The target is a DUF1858 domain-containing protein from Bacillota, possibly a single domain of a longer chain. The site of interest combines strand and loop residues near both ends of the sequence with one face of a helix.

Target sequence: MMKIIQLNNSLYDICQKHPEVISIMSELGFTHINKPGLLQTAGKVMTIEKGCKMRGIPFDMVAKTFEQHGFTLMED

Starting nanobody, numbered sequentially rather than by an antibody scheme: QVQLVESGGGVVQAGGSLRLSCAASGSSFSLYPMAWYRQAPGNVRRLVAAISASGDSTNYEDSVRGRFTISRDNAENTVSLQMNSLKPEDTAIYYCNVLRTVGYSELSRSSWGQGTQVTVSS

Predicted structure:
Amino acid sequence: MMKIIQLNNSLYDICQKHPEVISIMSELGFTHINKPGLLQTAGKVMTIEKGCKMRGIPFDMVAKTFEQHGFTLMED
Amino acid sequence: QVQLVESGGGVVQAGGSLRLSCAASGSSFSLYPMAWYRQAPGNVRRLVAAISASGDSTNYEDSVRGRFTISRDNAENTVSLQMNSLKPEDTAIYYCNVLRTVGYSELSRSSWGQGTQVTVSS
């Protein structure tokens, strides 16, 4: 089964469809993603790319990690 | 460059079936995951179904899961979409293309074909 993430979706929507994304983001250093209520607020306007920029994490490293977990990342 | 021609669209009543076909020309079709997209009037083009380069793995939009089946024939350079139990909300222009992924290739930037119109009447 191909797992597809559309990068223009909010982090909230991505995590709703693929709950394992929460663990992957935490592994990458996005430790606040586990804070209760944060996904339902900030996560609705955040994207993976914006999160990478804000945290200074290279997007290429994040994309490779998602691919290693069986995800295909799509741009529109 | 890969050139893509969609066919098989038409007008069908709700509950009916259609089979779309995408003929690819050019080299290396079997190296790329492929997808069907659709664009309803007034909306953006959205992914409907995707298939891996080998054909072993698929993905479907939730609204079509269980009704549509994507397949490919790498020997014939074709991708197909079997559409069953069609609904009026499936009405759209359907396009095939290489699956557009992060770090895009030259082929993910290939021009879209003209598409094939599917119209489902109630």

Every structure here is computed, and every verdict on binding comes from a predicted interface score rather than a measurement.

The starting design has no reliable pose, so its residues have no assignable contacts. The first mutant changes proline 33 to isoleucine in CDR1 and serine 52 to aspartate in CDR2. It is a far better predicted binder and becomes the incumbent, the design on which further swaps are made. Ile33 rests against target Met2, which Asp52 only grazes. The hydrophobic pairing plausibly helps, though neither swap is isolated.

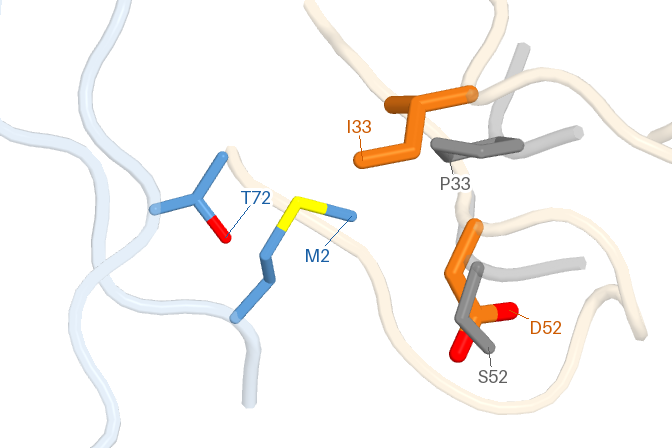
Proline 33 to isoleucine and serine 52 to aspartate near target Met2 and Thr72, with old side chains gray, new ones orange and target residues blue. Here and below, any dashes link polar atoms that lie close in one sampled model; the text follows the consensus of the predictions, so the two can differ.

Next come serine 57 to tryptophan and asparagine 59 to methionine. Both old residues hydrogen-bond to the backbone of target Met2, and Asn59 also touches target Ile4. The predicted effect is strongly negative, and no dependable pose remains. The larger replacements probably cannot reproduce those short polar links.

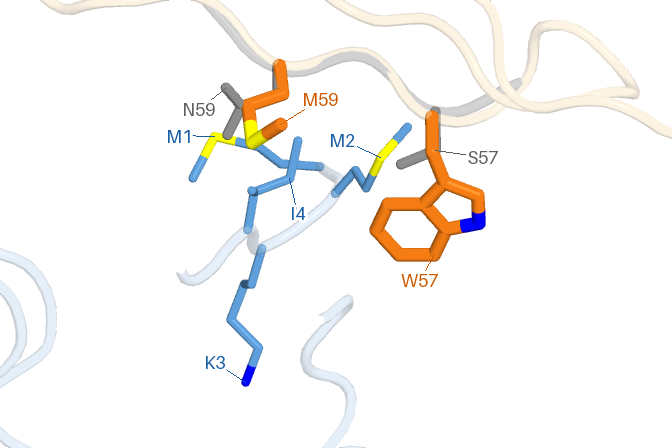
Serine 57 to tryptophan and asparagine 59 to methionine, overlaid on the earlier pose beside target Met1 to Ile4.

Threonine 58 to asparagine alters a residue paired backbone to backbone with target Met2, while leucine 99 to glutamine alters a CDR3 contact with target Met74. This mutant underperforms in silico. Both contacts persist and Gln99 bonds to the backbone of target Glu75, but the pose shifts. Despite gains elsewhere, binder Arg100 loses its backbone bond to Glu75 and binder Val102 leaves target Phe59, apparently a poor trade.

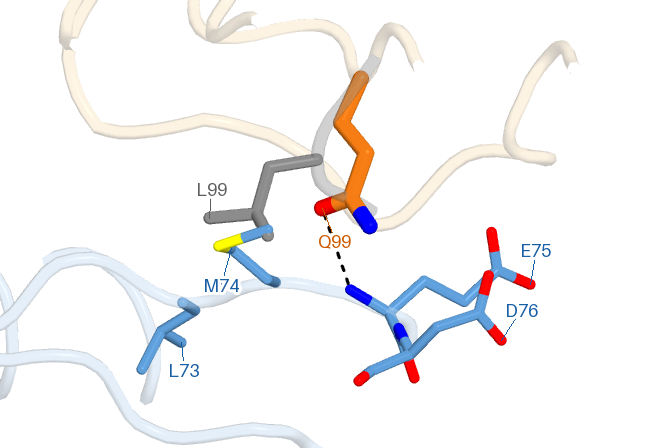
Leucine 99 to glutamine near target Leu73 to Asp76, with the old binder overlaid on the new pose.

In CDR3, arginine 100 to lysine, glycine 103 to alanine and serine 105 to arginine arrive together. Of the old residues, only Arg100 has a steady contact, its backbone bond to target Glu75. The mutant outperforms the incumbent in silico and replaces it. Lys100 keeps that bond, Ala103 brushes target Glu67, and Arg105 forms salt bridges with target Glu49 and Glu75. Binder Thr101 also gains target Thr72. Charge pairing is a likely contributor, but the credit cannot be divided.

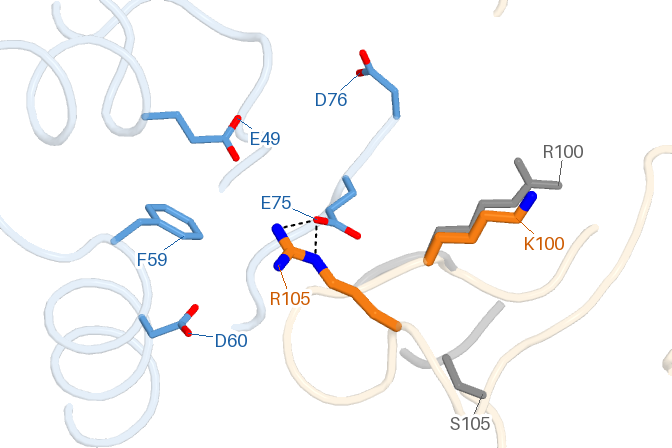
Arginine 100 to lysine and serine 105 to arginine, with target residues including Glu49 and Glu75.

Another mutant combines alanine 50 to threonine, aspartate 52 to valine and valine 102 to isoleucine. Ala50 and Asp52 skim target Met2, whereas Val102 nestles against target Phe59, Leu73 and Glu75 and pairs with the Leu73 backbone. The result is far inferior by the score and has no trustworthy pose. Extra bulk at 50 or 102 may spoil a close fit.

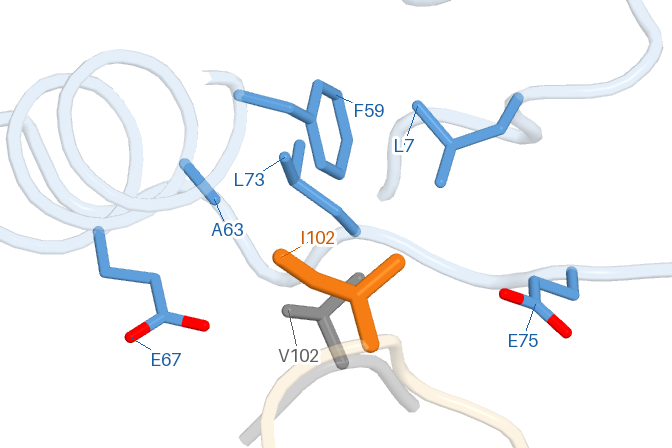
Valine 102 to isoleucine among target residues including Phe59, Leu73 and Glu75.

Serine 28 to threonine is paired with isoleucine 51 to valine. Ser28 has no lasting target contact, and Ile51 just reaches target Met2. Predicted binding is about the same, so the incumbent stays. The contacts are unchanged too, as might be expected of conservative swaps at the periphery.

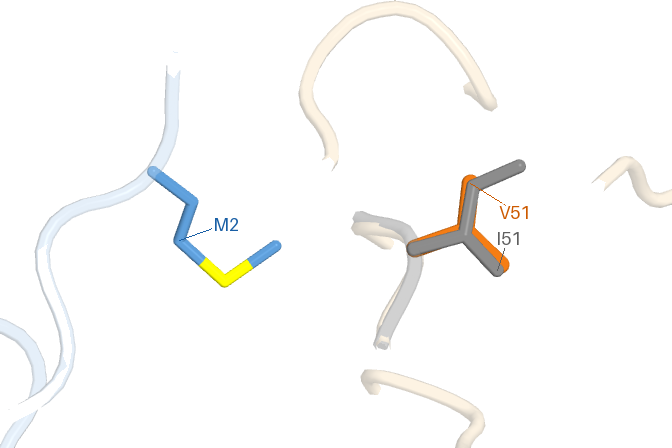
Isoleucine 51 to valine beside target Met2.

Aspartate 56 to glycine removes a CDR2 side chain with no stable partner on the target. The predicted effect is neutral, and the swap is not kept. Gly56 finds no partner either, suggesting that the charge here matters little.

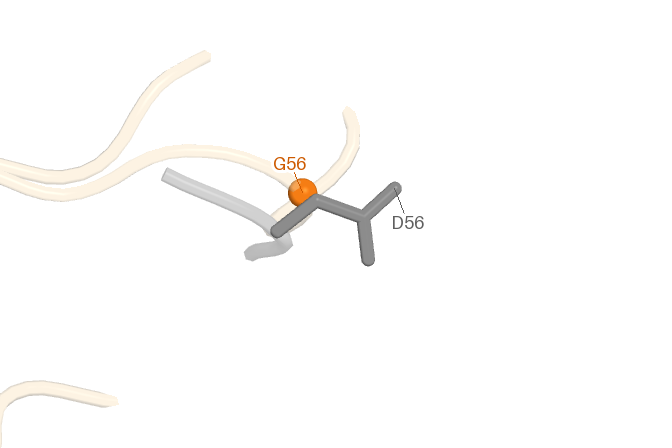
Aspartate 56 to glycine, with no target residue close enough to draw.

Isoleucine 51 to leucine, leucine 99 to tryptophan and lysine 100 to tyrosine change residues that respectively graze target Met2, lie against Met74 and bond to the Glu75 backbone. This mutant is expected to be a much weaker binder. It cannot be placed with confidence, perhaps because tryptophan is too large for the space beside Met74, though the other swaps may contribute.

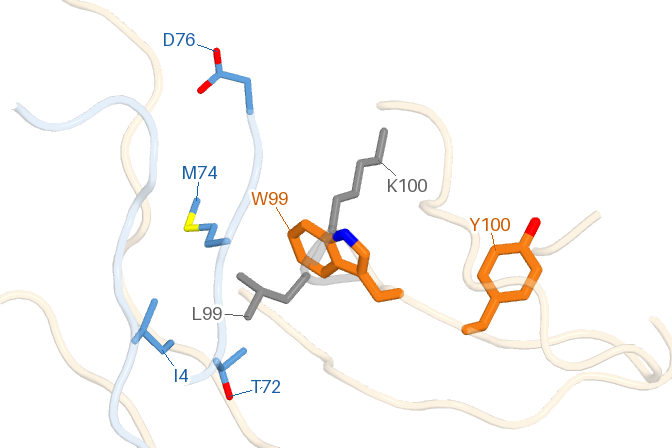
Leucine 99 to tryptophan and lysine 100 to tyrosine, overlaid on the earlier pose near target Ile4, Thr72, Met74 and Asp76.

Alanine 53 to proline affects a CDR2 residue that does not steadily engage the target. The mutant roughly ties in silico and is not carried forward. Pro53 is equally uninvolved, and the loop seems to tolerate its rigid ring.

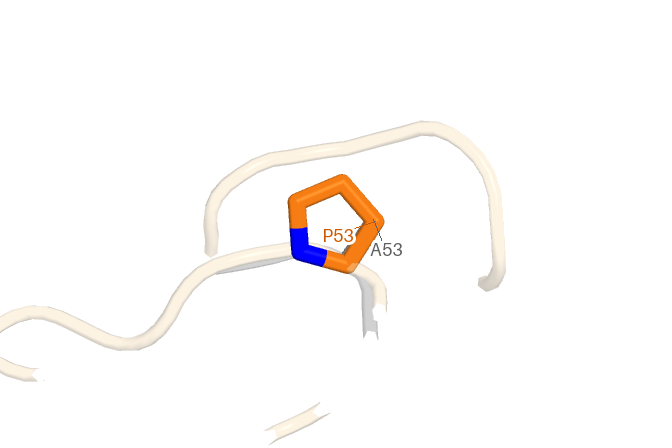
Alanine 53 to proline, with no target residue in drawing range.

Lysine 100 to asparagine comes with alanine 103 to leucine. Lys100 bonds through its backbone to target Glu75, and Ala103 lightly touches target Glu67. The pair makes a poorer predicted binder. Asn100 retains the bond, while Leu103 presses against Glu67. Losing a positive charge near acidic residues could be costly, as could crowding a carboxylate with hydrocarbon.

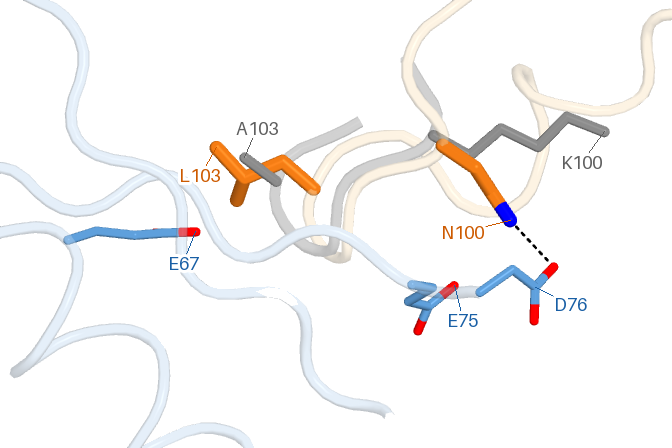
Lysine 100 to asparagine and alanine 103 to leucine near target Glu67, Glu75 and Asp76.

Alanine 103 to histidine, on its own, changes that same light contact with target Glu67. The predicted effect is negative. His103 hydrogen-bonds to Glu67, but binder Thr101 leaves target Thr72, and binder Asp62 loses a salt bridge to target Lys17. Accommodating a larger residue here seems to cost more than the new bond returns.

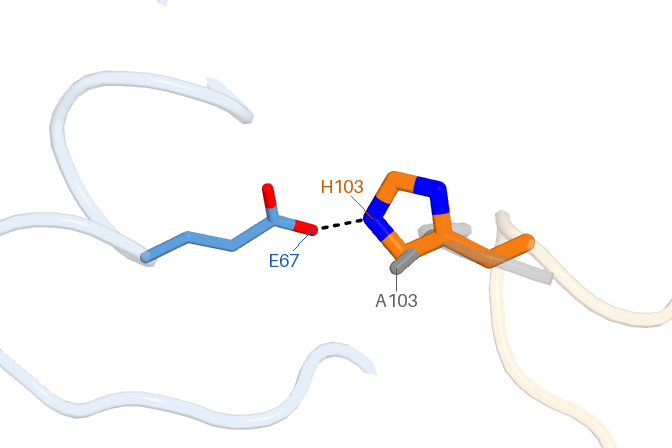
Alanine 103 to histidine beside target Glu67.

Now consider asparagine 59 to phenylalanine with leucine 99 to isoleucine. Asn59 bonds to the target's Met2 backbone and touches Ile4, and Leu99 meets target Met74. This mutant is inferior by the score. The Ile4 and Met74 contacts survive, but Phe59 cannot make the hydrogen bond, binder Leu47 parts from Met74, and the bridge to target Lys17 goes. Any of these losses could explain the decline.

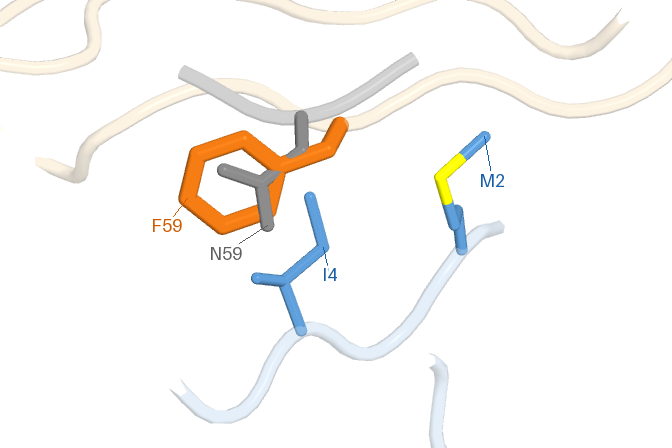
Asparagine 59 to phenylalanine near target Met2 and Ile4.

Asparagine 59 to glutamine lengthens that same partner of target Met2, while arginine 105 to asparagine replaces the residue bridging to target Glu49 and Glu75. The mutant is expected to be a weaker binder. Gln59 touches target Ile4 but misses the Met2 backbone, Asn105 offers Glu75 only a hydrogen bond, and the Lys17 bridge is again absent. Both length at 59 and charge at 105 may matter.

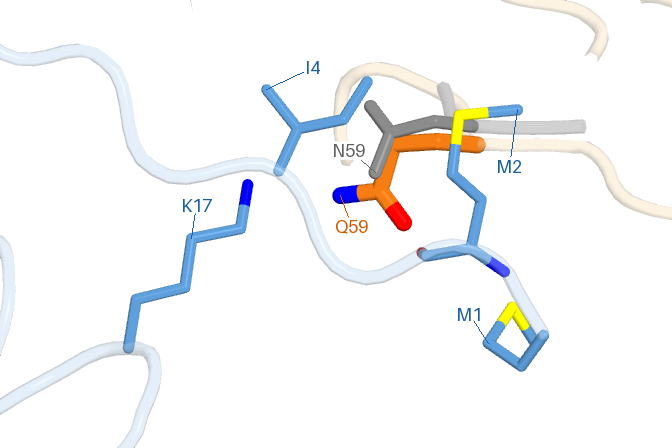
Asparagine 59 to glutamine with target Met1, Met2, Ile4 and Lys17.

Tyrosine 104 to glutamine replaces a CDR3 ring that has no persistent target contact. This is a better predicted binder and the new incumbent. Gln104 has no persistent contact either, so the contacts do not explain the gain.

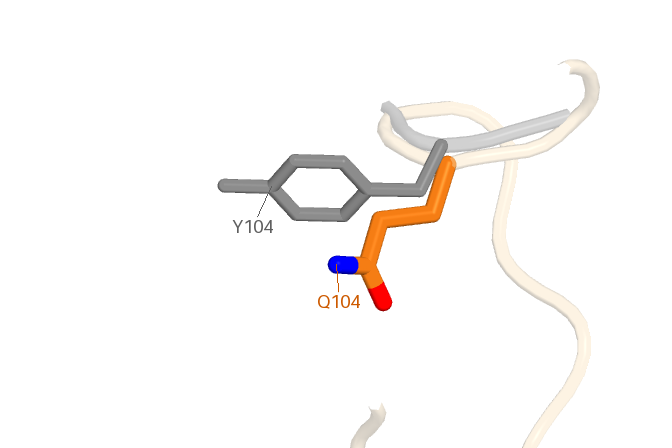
Tyrosine 104 to glutamine, with no target residue near enough to show.

Isoleucine 33 to lysine puts a charge where the binder leans on target Met2. It underperforms in silico. Lys33 hydrogen-bonds to target Thr72 instead, and although binder Ala50 closes on Met2, binder Tyr37 loses target Met74. Hydrophobic contact appears to be worth more here than a polar bond.

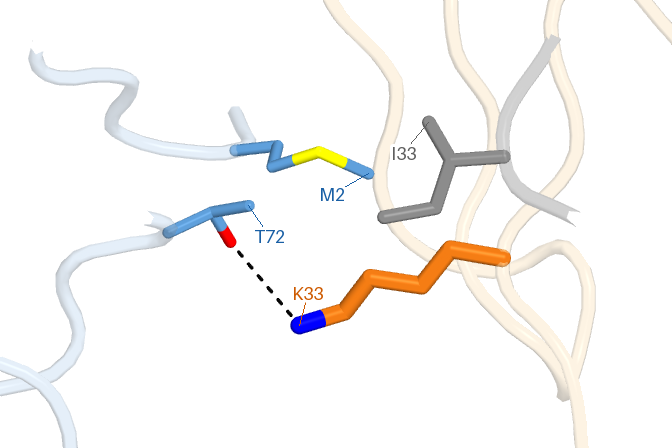
Isoleucine 33 to lysine near target Met2 and Thr72.

Serine 57 to tyrosine accompanies valine 102 to lysine. Ser57 bonds to the target's Met2 backbone, and Val102 sits against target Phe59, Leu73 and Glu75. The mutant is a far poorer predicted binder. Tyr57 lies against target Met1 and Met2 without the hydrogen bond. Lys102 forms a salt bridge with target Asp60 but gives up valine's contacts, including the Leu73 backbone pairing. The new interactions probably cannot replace that snug fit.

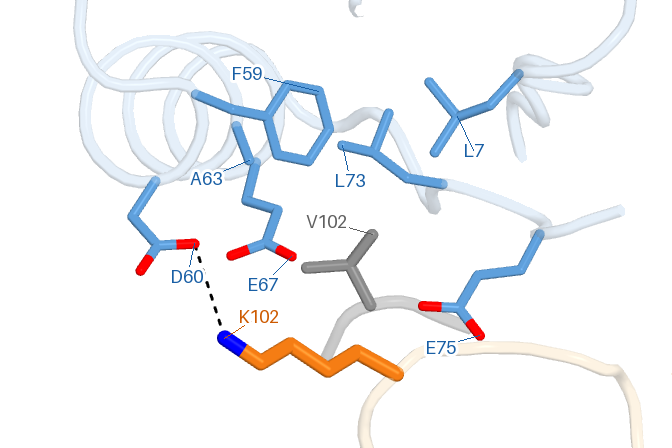
Valine 102 to lysine among target residues including Phe59, Asp60 and Leu73.

The best design overall is the incumbent carrying Ile33, Asp52, Lys100, Ala103, Gln104 and Arg105. It far outperforms the start in silico, and its interface is predicted with confidence.

Final sequence: QVQLVESGGGVVQAGGSLRLSCAASGSSFSLYIMAWYRQAPGNVRRLVAAIDASGDSTNYEDSVRGRFTISRDNAENTVSLQMNSLKPEDTAIYYCNVLKTVAQRELSRSSWGQGTQVTVSS

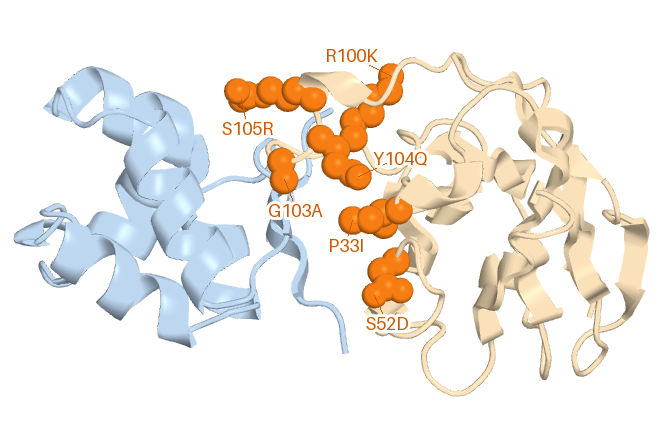
The final complex, with the target pale blue, the binder pale orange and side chains that differ from the start as orange spheres.

The predictions favor a binder that holds both ends of the target chain. Near the N-terminus, target Met2 takes a hydrophobic partner in Ile33, while its backbone bonds to short, polar Ser57 and Asn59 and to the main chain of Thr58. Near the C-terminus, binder Tyr37, Leu47 and Leu99 give target Met74 nonpolar surfaces, and Thr101 meets target Thr72 and Leu73. The backbones of Lys100 and Val102 pair with target Glu75 and Leu73, the compact valine fits against target Phe59, and Arg105 supplies positive charge to Glu75. The earlier bridges to target Glu49 and Lys17 are not among the final contacts.

The predictions disfavor lysine at binder position 33 and bulk at 103, and prefer glutamine to tyrosine at 104. Less certainly, because these swaps come in combinations, they also argue against enlarging 57 or 59, replacing Leu99 or Val102, and removing the charge at 100 or 105. A new hydrogen bond or salt bridge tends not to pay when it displaces existing backbone pairing or hydrophobic contact.